# A minibinder against a bacterial acyl-CoA thioesterase

The target was a bacterial acyl-CoA thioesterase, possibly a single domain of it.

Target sequence: MGFSREYFPAVEGDPPPLSTECERRVRFEEVDGLSMVWHGRYPSYLEDGRIRFGDVFGLTYHSFRENRTVAPVVQMHLDYKVPLRFDETMKIRTTLHWTDSAKLNFSYMIYNAKGAVAASGYTVQLLTEVDGTVLLVVPEWLQQFRNRWRTGEFVL

Starting binder, 71 residues: MSKFEEHYNHAQSYSKEDLKRQVEEQAKYFEENQYELGESIKEIIKAVIKALEERLPDDKELIERVKKYLN

Predicted complex (target, then binder):
């Protein structure tokens, strides 16, 4: 109840969210004098999660570039629960949630080396043309991914 | 192909139902977040409006909702 924050509530009829996991070791330059990760480093951990997600599902930098689509982050939210410390290996679970429009709604769970939730959050990316112009409809190449998702092709 | 023609043709490639759902949710997002779209999107908006007027002419509320971003 109070632990779980549902950043993107499920909608009846939407396909189930898609998730990937990756690991990241905390680097020396990321910690402060108390050996704790400075809060400003966490966006790069979210980015690592999105990169892994993209590699698994074919939504990579190269795919976006080839299709002249850009997806800037326009919203980011982080809840910090337990500090990450130097030399820990964190686990990042990155989850893409269905939305009907030209957006990418990601949520994140970051686990510390002991398996406790260290942080959670979400990002919203708008889909844009290369010049930054926001789209009103999903570009065809991403609609093909969304069609595969809706038909259950990505059951893991 | 012009930016207008490209986006008009793309909007027309969706079913009426998919086009409506995508545009409604995107407009709702812009409204809820008070998102300022600027000048560069106006050709896309015009193209999508043309598609909406041809395929969903009775959805005046949606069409007017999108038109406000031309001002």

All structures and binding effects described here were computed, not measured.

The binder's second helix lay across the target's strands and its loop at T99–S101. The first helix ran alongside target E129 and V137–E140, and the third rested on target T133–L136. Each mutant was compared with the running best, initially this design.

## K3R/I41T

Binder K3 formed salt bridges with target E129 and D131, and I41 lay against T133 and V134. The K3R/I41T mutation boosted predicted affinity and was carried forward.

R3 kept the bridges and added a hydrogen bond to T133, while the hydroxyl-bearing T41 bonded to the backbone of V134. Better pairing with this loop may explain the gain, though neither replacement was tested alone.

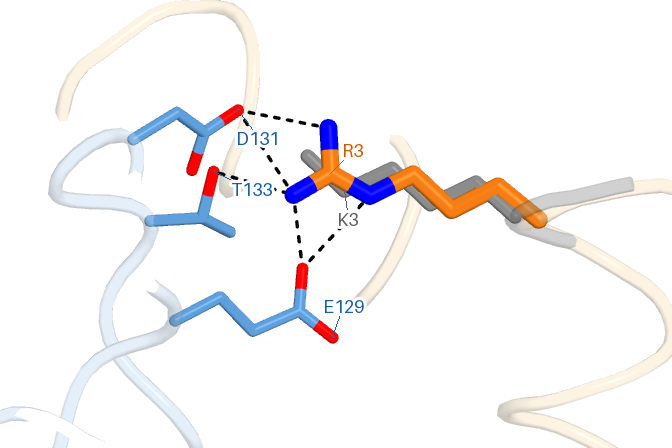
K3R beside target E129, D131 and T133, with the old side chain gray, the new one orange and target residues blue. Here and below, any dashes link polar atoms that lie close in one sampled model; the text counts only contacts that most of the models share.

## F30L/L37M

Binder F30 rested on target L126 and V134, while L37 had no steady partner. The binder bearing F30L/L37M was predicted to engage the target less tightly than the running best.

L30 kept the same neighbors and M37 reached V134, but binder T41 lost its bond to that residue's backbone. Repacking here may have unsettled the adjoining helix.

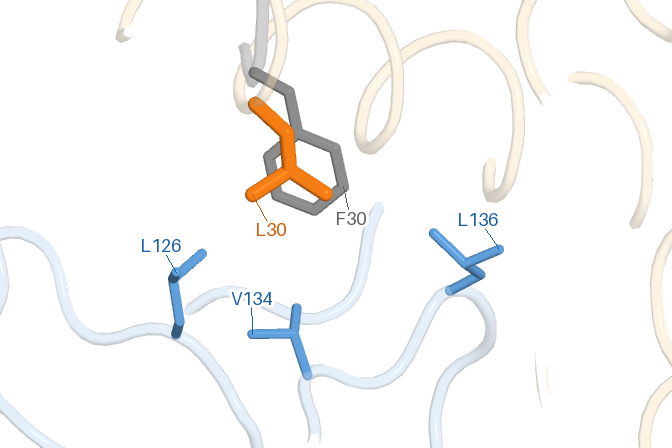
F30L with target L126, V134 and L136.

## D18G/E25K

Binder D18 paired with target R150. E25 hydrogen-bonded to target T99, touched D100 and S101, and formed a salt bridge with K103. Put simply, D18G/E25K made the modelled binder stick far less tightly.

Neither new residue found a steady partner. Lysine would probably be repelled by K103, and glycine may have weakened the helix.

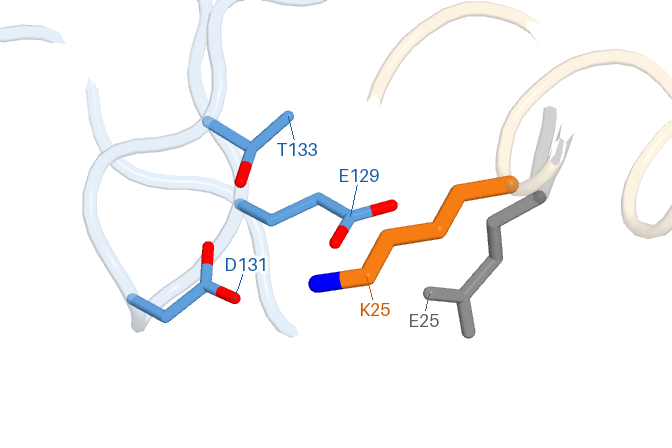
E25K with target E129, D131 and T133, the old binder laid onto the new pose.

## L19W/S40R

Binder L19 only grazed target V137, and S40 hydrogen-bonded to T133. Relative to the running best, L19W/S40R seemed in the models to strongly disfavor complex formation.

W19 settled on V137, while R40 lay against D131 and gave up the bond to T133. Either large side chain may have crowded a site suited to something smaller.

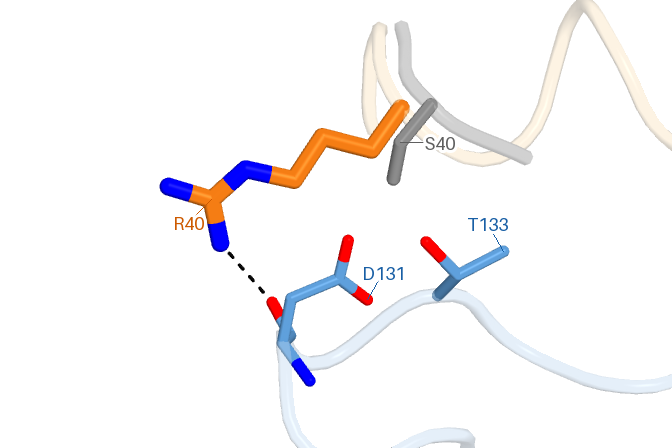
S40R near target D131 and T133.

## Y29V/N33D

Binder Y29 covered target Q75, K103, V124 and L126, and both it and N33 hydrogen-bonded to Q75. With Y29V/N33D swapped in, the design ended up a much weaker predicted binder.

V29 reached only K103, and D33 scarcely met Q75. Nearby, binder E25 lost its salt bridge. Valine was probably too small to cover the strands, although N33D may have shared the blame.

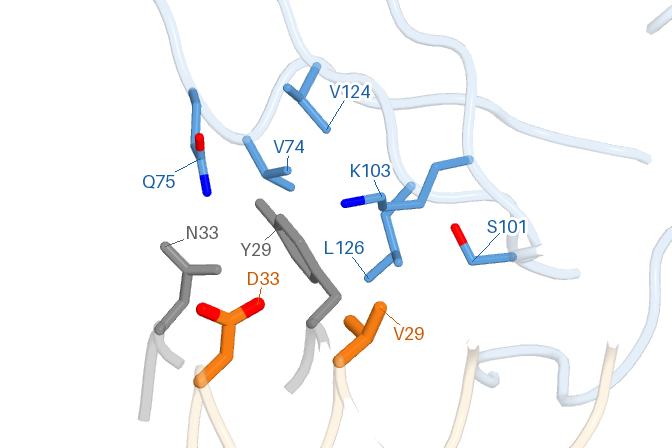
Y29V and N33D with target V74, Q75, S101, K103, V124 and L126.

## Q22T/Y35I

Binder Q22 lay along target V137 and V138, bonding to the V138 backbone, and Y35 leaned on L126. The Q22T/Y35I mutation compromised computed affinity.

T22 still touched V137 but bonded to the D100 backbone instead, and I35 made no lasting contact. Both shorter side chains apparently fell short of former partners.

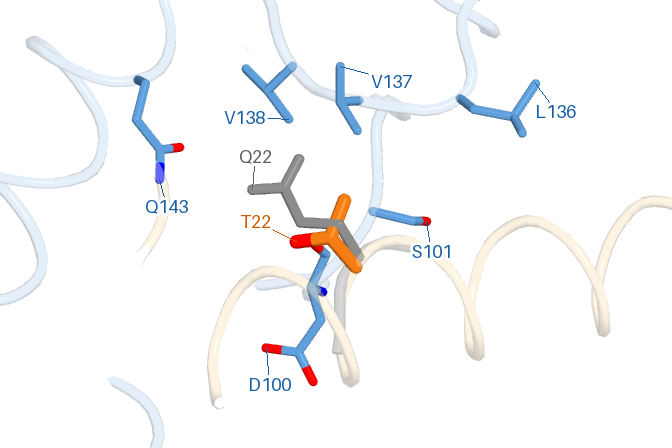
Q22T among target D100, S101, L136–V138 and Q143.

## Y29W/I44V

Binder Y29 spanned the target's strands and bonded to Q75, while I44 touched T133. The binder bearing Y29W/I44V was expected to engage the target more tightly and became the running best.

W29 lost the hydrogen bond but extended its coverage to V74, and V44 met L136. A broader ring plausibly suited this largely nonpolar patch, though V44 may also have helped. The gain came despite losing the bridge from binder D18 to target R150.

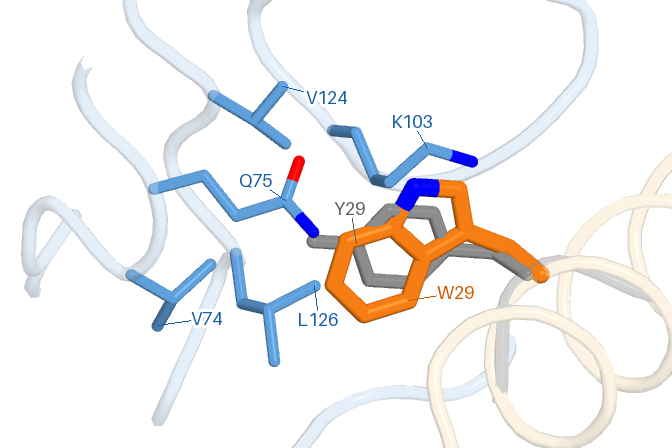
Y29W against target V74, Q75, K103, V124 and L126.

## Q22R/F30Y

Binder Q22 held the backbone of target V138, and F30 sat against L126 and V134. In the prediction, Q22R/F30Y made the binder stick far less tightly.

The complex could not be modelled with confidence, so contacts offered no explanation. Burying a new charge or hydroxyl among nonpolar residues is one possible cause.

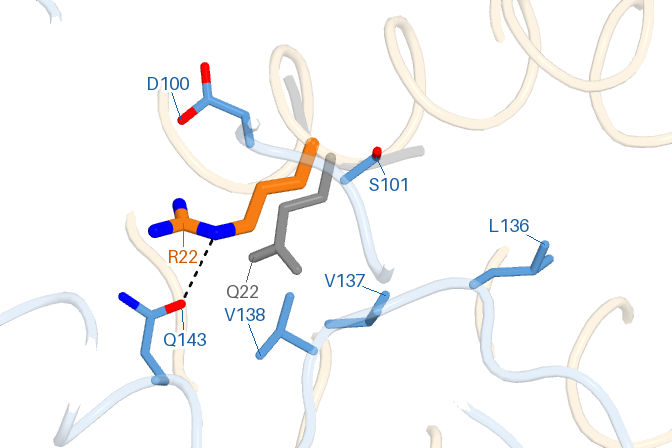
Q22R with target D100, S101, L136–V138 and Q143.

## H10E/Q26L

Binder H10 touched target V137, P139 and E140 and bonded to the V138 backbone. Q26 hydrogen-bonded to target S101, K103 and the backbones of A102 and L135. Relative to the running best, H10E/Q26L appeared to favor computed complex formation, and both replacements were kept.

L26 traded those bonds for packing against S101, K103 and L136, and binder F30 also met L136. E10 bonded to the E140 backbone despite their like charges. Nonpolar burial at position 26 may have outweighed hydrogen bonds that water could equally supply, but its share was not isolated.

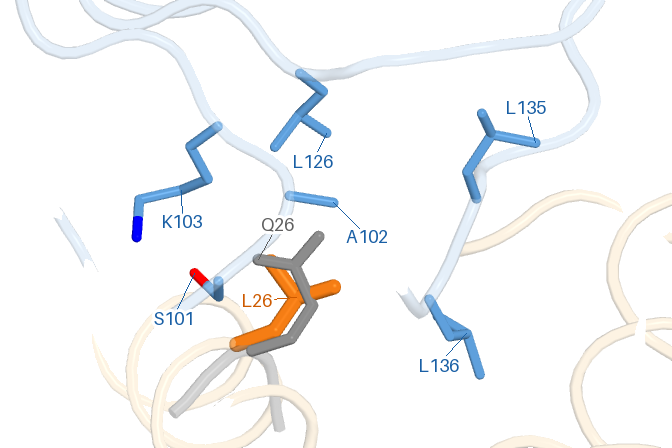
Q26L among target S101–K103, L126, L135 and L136.

## E25Q/T41R

Binder E25 bonded to target T99 and S101 and paired with K103, while T41 bonded to the V134 backbone. Swapping in E25Q/T41R gave a far weaker predicted binder.

No reliable pose emerged to explain this. Glutamine removed a charge, and arginine may have been too bulky for the space beside V134.

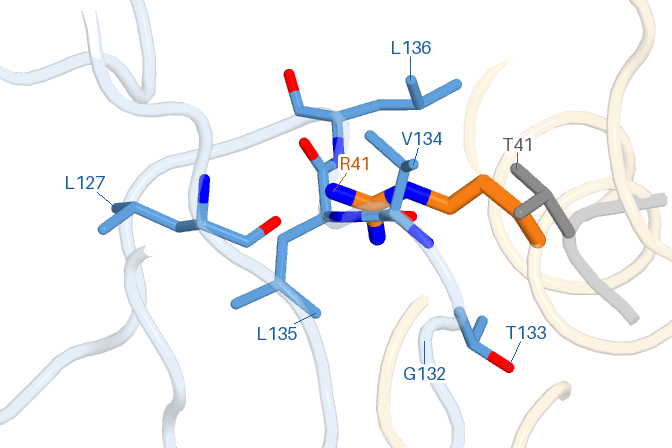
T41R near target L127 and G132–L136, the mutant laid onto the earlier design's pose.

## A11R/Y14F

Binder A11 brushed target V137, while Y14 touched V137 and Q143 and hydrogen-bonded to the V138 backbone. The A11R/Y14F mutation severely compromised predicted affinity.

R11 gained a salt bridge with E140, but F14, lacking a hydroxyl, lost the backbone bond. Binder H7 released target E129, and E10 left V137 and P139. The first helix seems to have shifted, at a cost the new bridge did not repay.

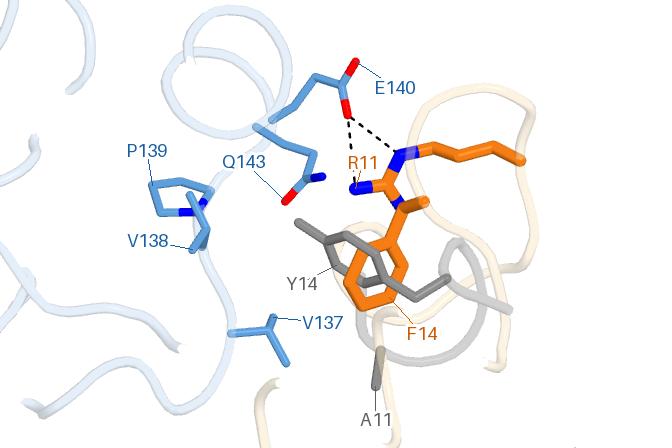
Y14F and A11R beside target V137–E140 and Q143.

## R3I/E10Q

Binder R3 engaged target E129, D131 and T133, and E10 sat by V137, P139 and E140. The binder bearing R3I/E10Q was modelled to engage the target about as tightly as the running best, which stayed in place.

I3 had no steady contact, while Q10 kept the backbone bond to E140 without the repulsion. Either the effects cancelled or these charges mattered little.

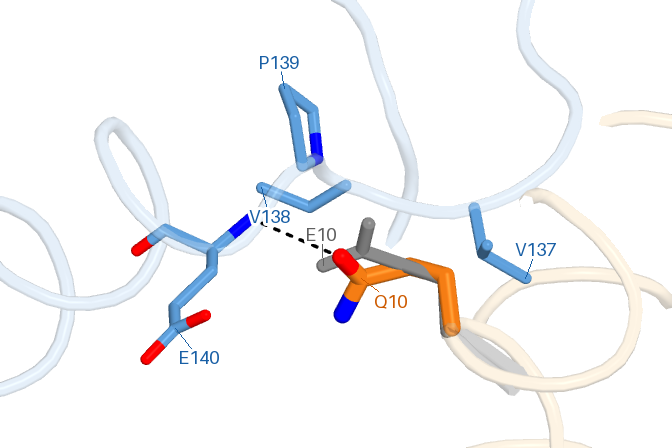
E10Q beside target V137–E140.

## H7F/R21L

Binder H7 hydrogen-bonded to target E129, and R21 lay against D100. Put simply, H7F/R21L was predicted to leave the binder sticking much as before, and it was not kept.

F7 rested on E129 and L21 on D100. Polar character seemed dispensable at both positions.

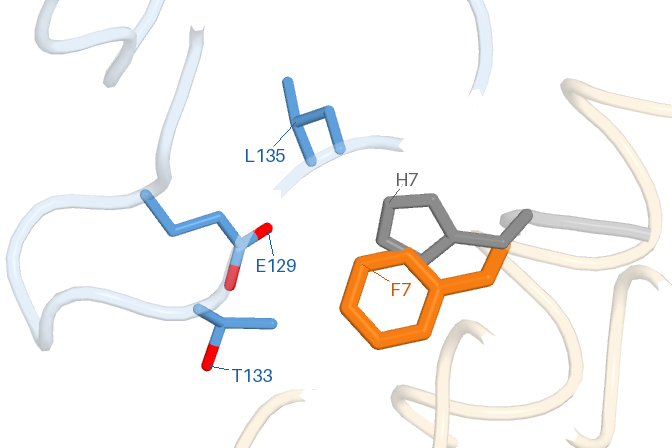
H7F near target E129, T133 and L135.

## R21A/E25D

Binder R21 touched target D100, and E25 engaged T99, S101 and K103. R21A/E25D seemed to leave modelled complex formation unaffected, so the running best stood.

A21 hardly reached D100. D25 came near that residue's like charge but preserved the hydrogen bonds and salt bridge, probably explaining why the shorter acid sufficed.

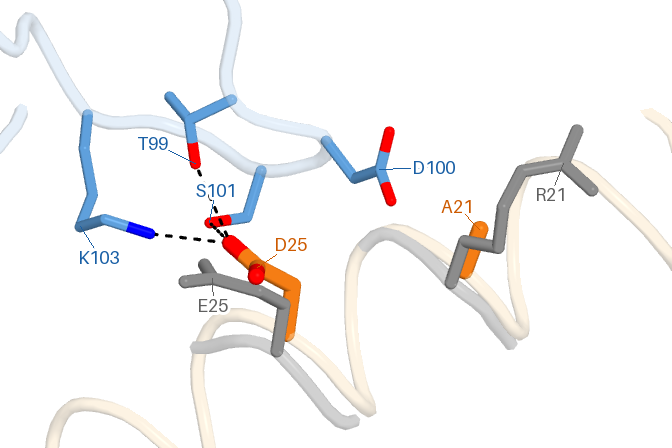
E25D and R21A with target T99–S101 and K103.

## R3E/E10S

Binder R3 bridged to target E129 and D131, and E10 bonded to the E140 backbone. With R3E/E10S swapped in, the design was expected to bind much like the running best and was set aside.

E3 faced the like charge of E129, and S10 only skimmed V137 and V138. Tolerance of a charge reversal suggested that position 3 contributed little, and that the earlier gain may have owed more to I41T.

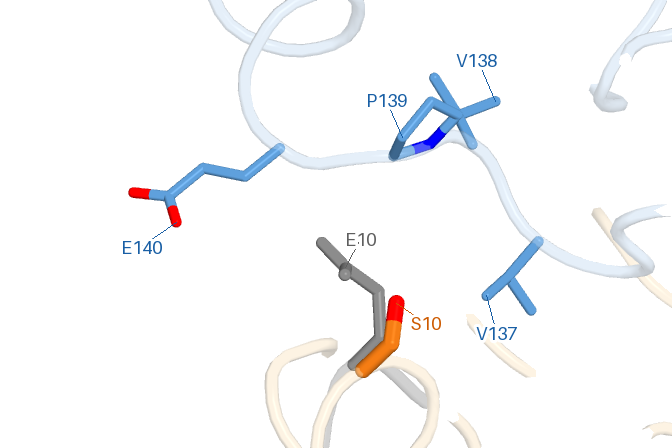
E10S beside target V137–E140.

## E25Q/Y35M

Binder E25 paired with target K103 and bonded to T99 and S101, while Y35 covered V74 and L126. The E25Q/Y35M mutation spared predicted affinity, leaving the running best unchanged.

Q25 lost the salt bridge but kept the hydrogen bonds and added others to the D100 and S101 backbones. M35 made only glancing contact with L126. Hydrogen bonding thus seemed sufficient at position 25, pointing to T41R as the likelier cause of the E25Q/T41R loss.

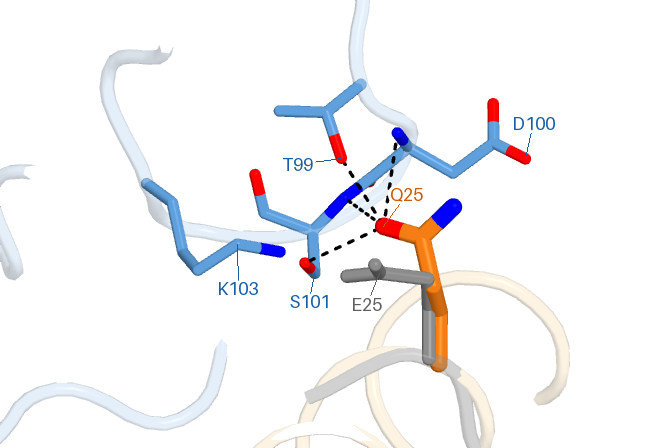
E25Q with target T99–S101 and K103.

## What the target asks of a binder

The best design overall carried K3R/H10E/Q26L/Y29W/I41T/I44V. It had a confidently modelled interface and was predicted to bind far better than the start.

Final sequence: MSRFEEHYNEAQSYSKEDLKRQVEELAKWFEENQYELGESTKEVIKAVIKALEERLPDDKELIERVKKYLN

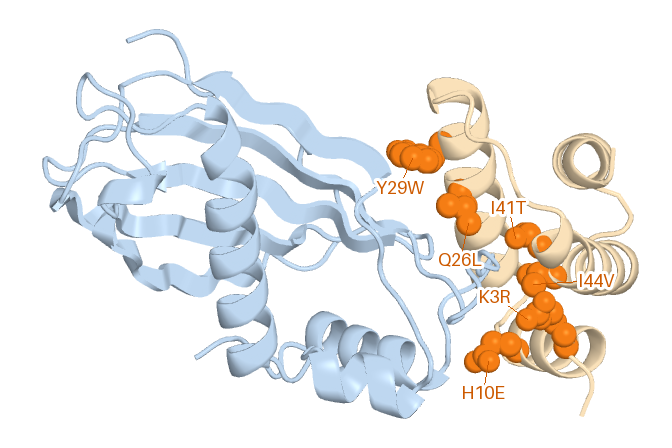
The final complex, with the target pale blue, the binder pale orange and side chains that differ from the start as orange spheres.

Because replacements came in pairs, individual preferences remain inferences. The predictions favor a nonpolar center: a large aromatic at binder position 29 over the target's strands, leucine at 26 and phenylalanine at 30, with V44, I45 and V48 against target L136.

Around this center, they favor hydrogen-bonding side chains of suitable reach: binder Y14 and Q22 for the target's V138 backbone, N33 for Q75, S40 for T133, T41 for the V134 backbone, and an acid or glutamine at 25 for T99 and S101. Binder positions 3, 7, 10 and 21 appear permissive, and 35 accepted methionine.

The predictions argue against a small residue at binder position 29, lysine at 25, and bulky or positive additions at 11, 19, 22, 40 and 41.